# A minibinder interface on the human macrophage mannose receptor

Target sequence: GIPKCPEDWGASSRTSLCFKLYAKGKHEKKTWFESRDFCRALGGDLASINNKEEQQTIWRLITASGSYHKLFWLGLTYGSPSEGFTWSDGSPVSYENWAYGEPNNYQNVEYCGELKGDPTMSWNDINCEHLNNWICQIQKGQTPKPD

Starting binder sequence: MSEMMKLYEKYKKQGKGKITLKDAKDYLEDLIEEKEDRPNITDEMIEEAKELVKLVEKDEAENQ

Structure prediction before any mutation:
Amino acid sequence: GIPKCPEDWGASSRTSLCFKLYAKGKHEKKTWFESRDFCRALGGDLASINNKEEQQTIWRLITASGSYHKLFWLGLTYGSPSEGFTWSDGSPVSYENWAYGEPNNYQNVEYCGELKGDPTMSWNDINCEHLNNWICQIQKGQTPKPD
Amino acid sequence: MSEMMKLYEKYKKQGKGKITLKDAKDYLEDLIEEKEDRPNITDEMIEEAKELVKLVEKDEAENQ
Repeated sequence: GIPKCPEDWGASSRTSLCFKLYAKGKHEKKTWFESRDFCRALGGDLASINNKEEQQTIWRLITASGSYHKLFWLGLTYGSPSEGFTWSDGSPVSYENWAYGEPNNYQNVEYCGELKGDPTMSWNDINCEHLNNWICQIQKGQTPKPD
Repeated sequence: MSEMMKLYEKYKKQGKGKITLKDAKDYLEDLIEEKEDRPNITDEMIEEAKELVKLVEKDEAENQ
């Protein structure tokens, strides 16, 4: 049969990815590492955005949930000067939607990427230890493990 | 003008999409909670978010 996303996940129409937003109150927000581990415990990873269609899929989830202003961890993390930013799921960073002037924090402190949940859907780099909402991905046909 | 207020005005003009009272209140609450940790959140943004709540309240009252 044709692999599908679970009912409460948003399906990309052109790729194999399903996405789910995790918007939390202040005390339930997570660091990038905690968010990645959370998504991996489900069987997935933090979301990668590989093209405009996946970006539009996530925007539809934001509009459907009323999460218009919220900031979300993506799978973006700074690897090294030679690698730059990478996706935690191992996919190449070929599609980019950095906000103007971003990324701008190349220092000794490890930096990670967040999505602005506004119509620009732009990315910003920030300290990975910052507490944030997050977005998970799984593959079509996958059943997420209970959290 | 914030992206949230621009979105409100766009939806109102087009009649497509909607910012509910819950959405507007959640936005305001989030700005207040995040201000301490995010220096780009200003008092002006919070005041604009309060105004958005009032606008949406008025819209919902007029549609009942």

In the starting model, the 64-residue binder gathered M4, L7 and Y11 of helix 1, and K18 and I19 of the next loop, around target Y68. Helix 2 ran past target H69, K70 and K29, and binder R38, in the following loop, reached target L71, E114 and H130. All structures and binding outcomes here are computational estimates, and none was measured.

## Helix 2 and the R38 loop

Each mutant was compared with the working design, the best so far. The first, D30S/E33Q, was predicted to bind far worse and could not be placed reliably. Binder D30 had made a hydrogen bond to target H69 and a salt bridge to K70, whereas binder E33 only grazed target K26. D30S was thus the likelier cause, though it was not tried alone.

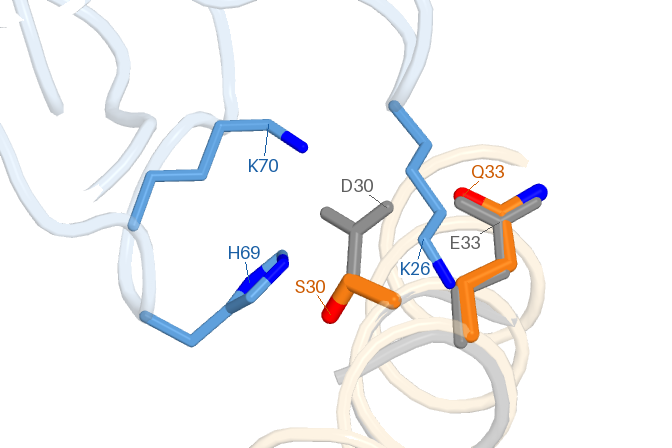
D30S/E33Q overlaid on the earlier pose near target K26, H69 and K70, with old side chains gray, new ones orange and target residues blue. Here and below, any dashes link polar atoms that lie close in one sampled model; a bond that most other predictions lack is treated as absent in the text.

Y27F/R38A was far inferior by the score, with no dependable binding mode. Phenylalanine kept the ring that had rested on target H69, but alanine could not supply arginine's salt bridge to target E114 or its hydrogen bond to H130, probably the greater loss.

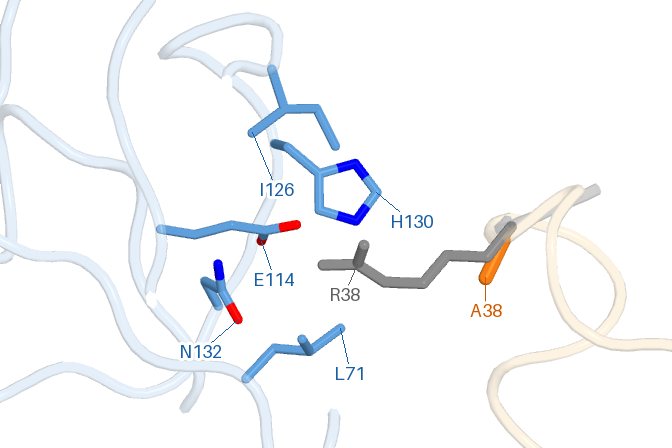
R38A overlaid on the earlier pose near target L71, E114 and H130.

Predicted affinity was also much lower for Y11F/R38L, whose placement was uncertain. The edits removed a hydroxyl beside target Y68 and the positive charge facing target E114. Two mutants now pointed to a need for binder R38, although neither isolated it.

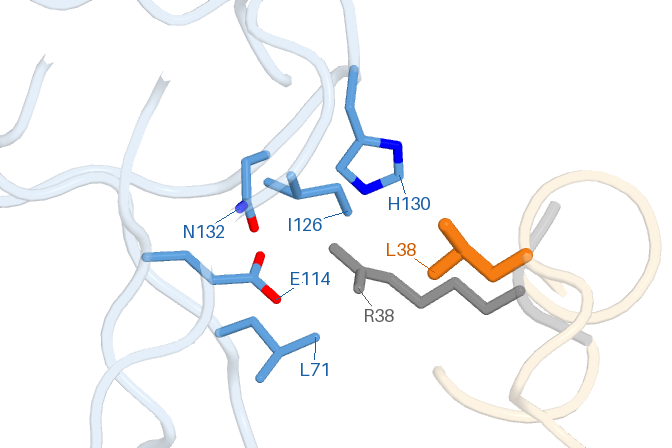
R38L beside target L71, E114 and H130.

E9K/E34L was predicted to bind better and became the working design. Binder position 34, on helix 2, exchanged a salt bridge with target K29 for hydrophobic contact with L71, while binder R38 lost its hold on target L71 and H130. Position 9, on helix 1, had no lasting contact before or after, so the pairing of leucines was the more plausible source of the gain.

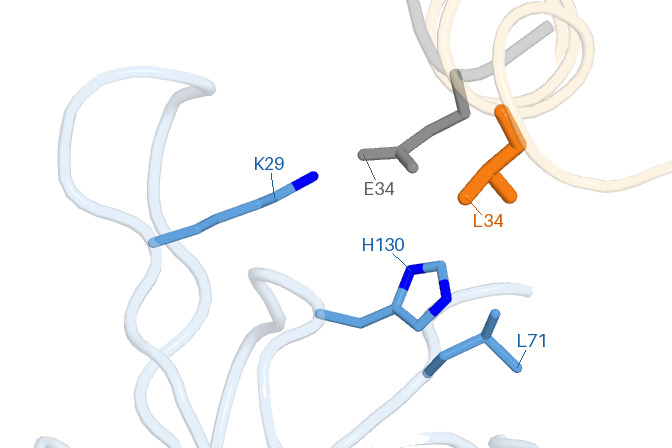
E34L with target K29, L71 and H130.

I19V/L34F was expected to be a much weaker binder, and its position on the target was unresolved. Binder I19 no longer made steady contact, which suggests that phenylalanine fitted poorly against target L71, although the shorter valine might have disturbed the binder's own fold.

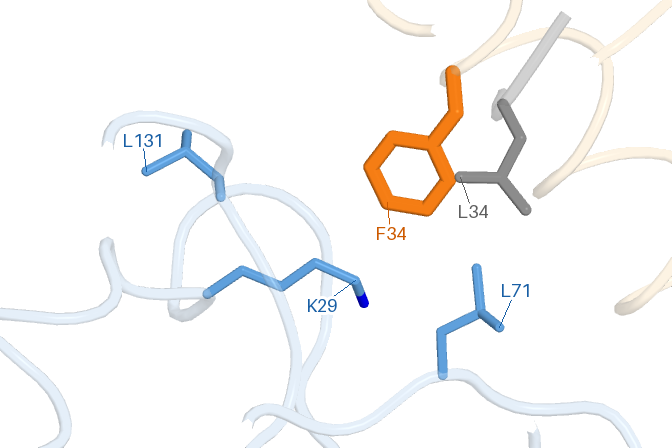
L34F near target K29, L71 and L131.

## Helix 1 and the surface around target Y68

L7Q/K18R was predicted to destabilize the complex greatly, leaving no trustworthy model. Binder L7 had nestled against target Y68 and P119, a largely nonpolar surface that probably suits glutamine poorly. Binder K18 had hydrogen-bonded to Y68 through backbone, an interaction arginine could in principle have kept.

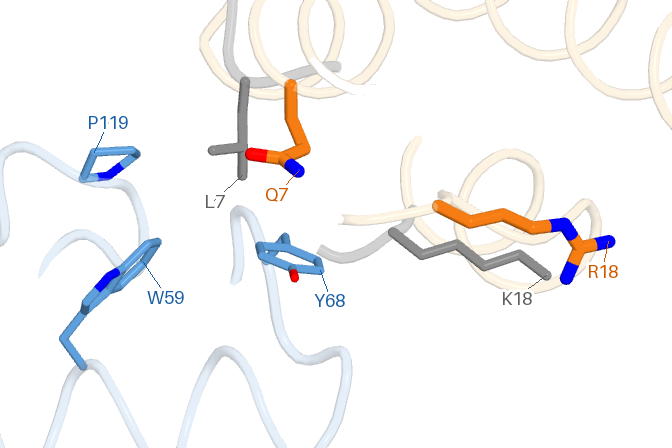
L7Q/K18R with target W59, Y68 and P119.

The single edit E3Y lowered predicted affinity. On helix 1, the glutamate had lain against target D118 and T120, whereas tyrosine met Y68 and P119. Binder L7 lost target P119 and binder D23 lost target G66, so the ring may have displaced existing packing.

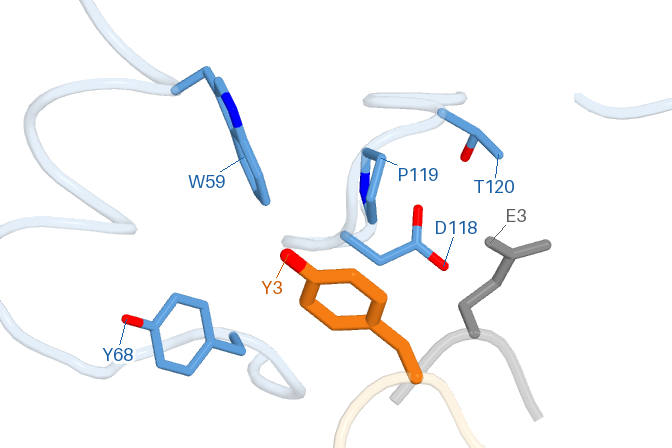
E3Y among target Y68, D118, P119 and T120.

Y11V/D37P was predicted to bind far worse and found no clear seat on the target. Valine removed the ring that had leaned on target Y68. Binder D37 had only brushed target H130, but proline restricts the backbone and could have reshaped the loop carrying binder R38.

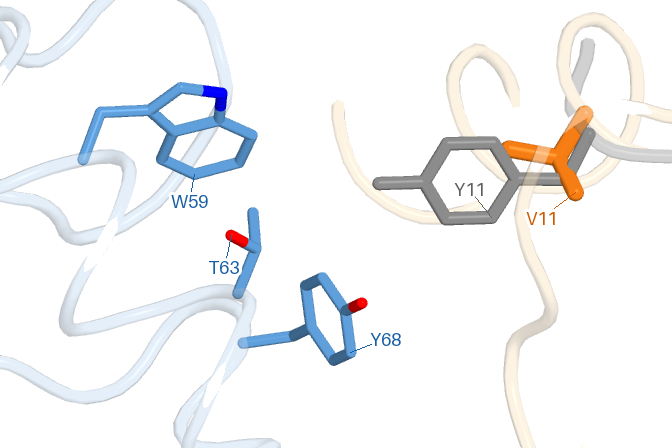
Y11V near target W59, T63 and Y68.

For K18L/D30H, predicted affinity fell steeply and the docking was unreliable. Histidine could not reproduce the salt bridge from binder D30 to target K70, and may have been too bulky there. The leucine might also have shifted the binder loop that hydrogen-bonded to target Y68.

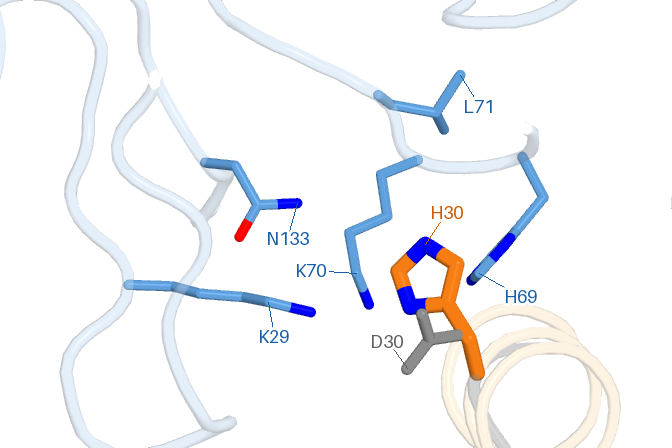
D30H overlaid on the earlier pose near target H69, K70 and L71.

L7M/E33N was inferior by the score. Methionine kept leucine's partners and added target W59, and binder E3 and M4 reached target H69, though E3 left target T120. Asparagine gave up a salt bridge to target K29 and most of the contact with K26. These losses may have outweighed the added packing.

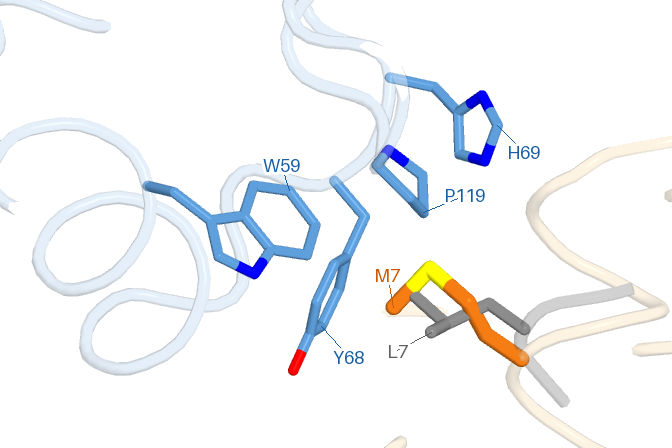
L7M with target W59, Y68, H69 and P119.

Y11W/D37H left predicted affinity about unchanged and was not carried forward. Tryptophan held target Y68 and added T63, while histidine, like aspartate, only skimmed target H130. Any benefit may have been offset as binder E3 neared the like charge of target D118 and binder D23 left target G66.

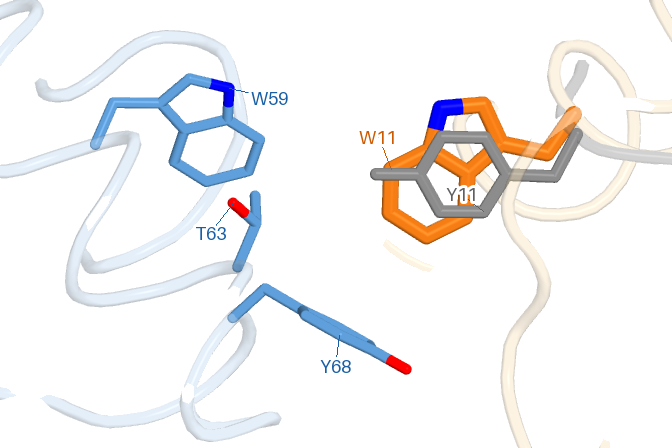
Y11W beside target W59, T63 and Y68.

E3M/Y11L was expected to be a far weaker binder. Methionine lay against target D118 and P119, but binder L11 did not maintain contact with target Y68, and binder L7 again lost P119. Both the missing ring and competition for P119 could have contributed.

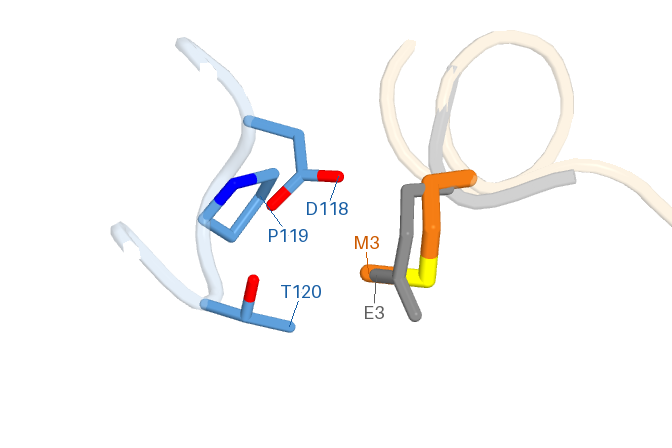
E3M with target D118, P119 and T120.

## The H69–L71 strand of the target and its flanks

D30T alone raised predicted affinity and entered the working design. Aspartate's hydrogen bond to target H69 and salt bridge to K70 gave way to a hydrogen bond and close packing with K70. Binder Y27 gained target Y68 and binder L31 gained target H69, while binder D23 left target G66.

The charge at position 30 was therefore dispensable. Threonine's compact pairing of hydroxyl and methyl may have let helix 2 sit more snugly. Serine lacks that methyl and histidine is larger, but both had been tried only alongside a second edit.

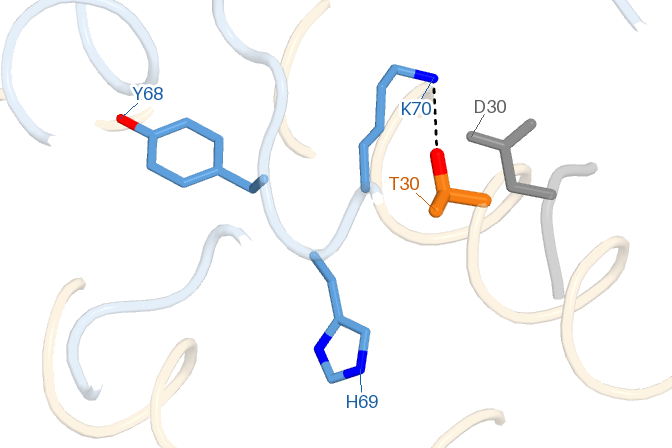
D30T beside target Y68, H69 and K70.

L31V/R38D was far inferior by the score and gave no convincing complex. Valine shortened the side chain that had just reached target H69. Aspartate put a negative charge where arginine had paired with target E114, probably turning attraction into repulsion.

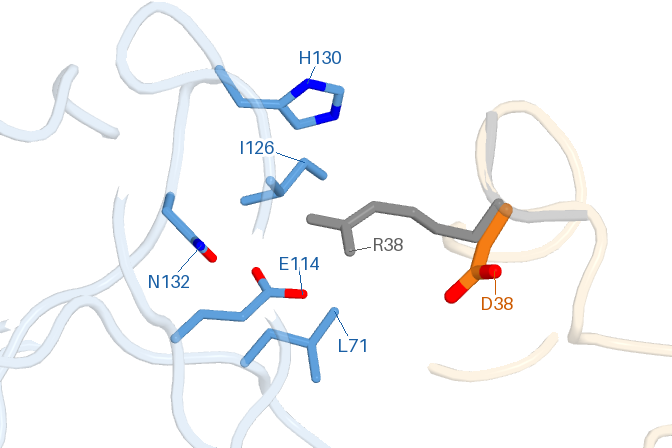
R38D overlaid on the earlier pose near target L71, E114 and H130.

K35A/N40E was predicted to stabilize the complex, and both edits were kept. Neither binder position, 35 in helix 2 or 40 in the following loop, touched the target consistently before or after. The contacts did not explain this gain.

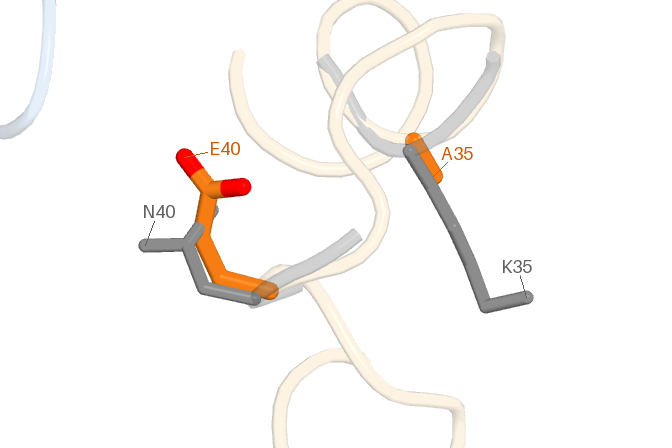
K35A/N40E on the binder, with no target residue close enough to draw.

With E33R/I41D, predicted affinity was much lower and the binding mode was in doubt. Arginine brought positive charge to a position bordering target K26 and K29. Aspartate replaced a hydrophobic loop residue that had lightly touched target H69. Either edit could have been responsible.

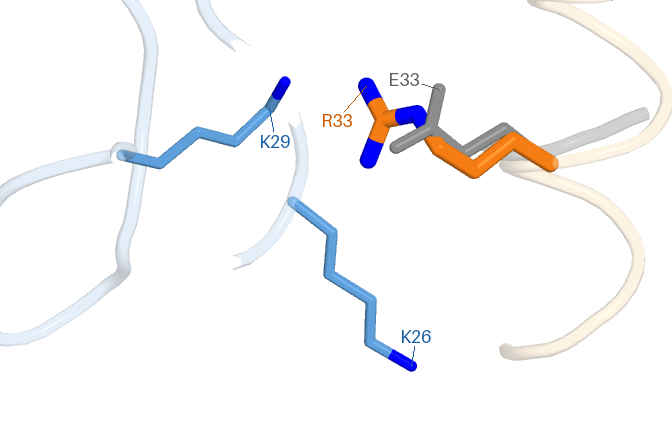
E33R overlaid on the earlier pose near target K26 and K29.

E3I/D23F was predicted to bind far worse, with no reliable placement. Binder E3 had rested along target D118, P119 and T120, and binder D23, on helix 2, against target Y68. Hydrophobic replacements may have fitted these spots poorly, but their effects could not be separated.

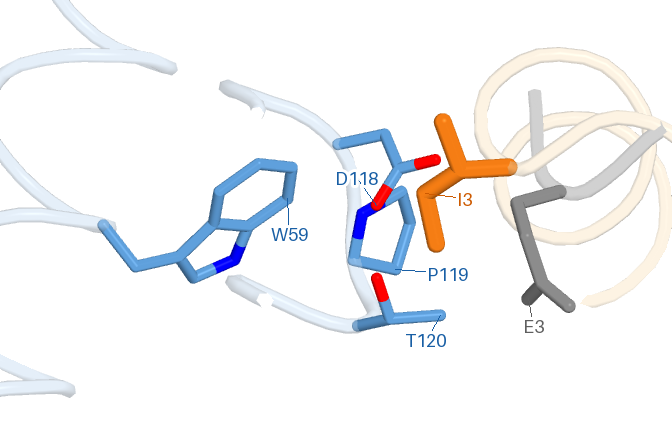
E3I overlaid on the earlier pose near target D118, P119 and T120.

## The whole interface

The best design carried E9K/D30T/E34L/K35A/N40E. It was predicted to bind far better than the start, and its interface was modelled with confidence.

Final binder sequence: MSEMMKLYKKYKKQGKGKITLKDAKDYLETLIELAEDRPEITDEMIEEAKELVKLVEKDEAENQ

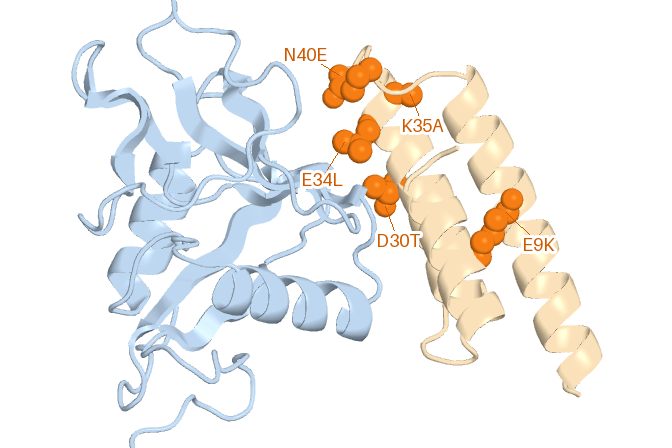
The final complex, with the target pale blue, the binder pale orange and side chains that differ from the start as orange spheres.

The predictions favored close packing of helix 2 along the target's strand: a threonine at binder position 30 for target K70, flanked by leucines at 31 and 34 for target H69 and L71. They also favored arginine at 38, which paired with target E114 and, in the final model, again hydrogen-bonded to H130. Binder M4, D23 and Y27 covered target Y68, the nonpolar binder L7 met target W59 and P119, and binder E3 followed the target's D118–T120 loop. A large aromatic at binder position 11 appeared safest, although it made no steady contact in the final model.

The predictions disfavored replacing binder R38, placing hydrophobic or aromatic residues at 3, a polar residue at 7 or an aliphatic one at 11, introducing rings at 30 or 34, and removing the acid at 33 beside the target's lysines. Most of these cautions came from paired edits, so they are less certain than the single-edit preferences for threonine over aspartate at 30 and glutamate over tyrosine at 3.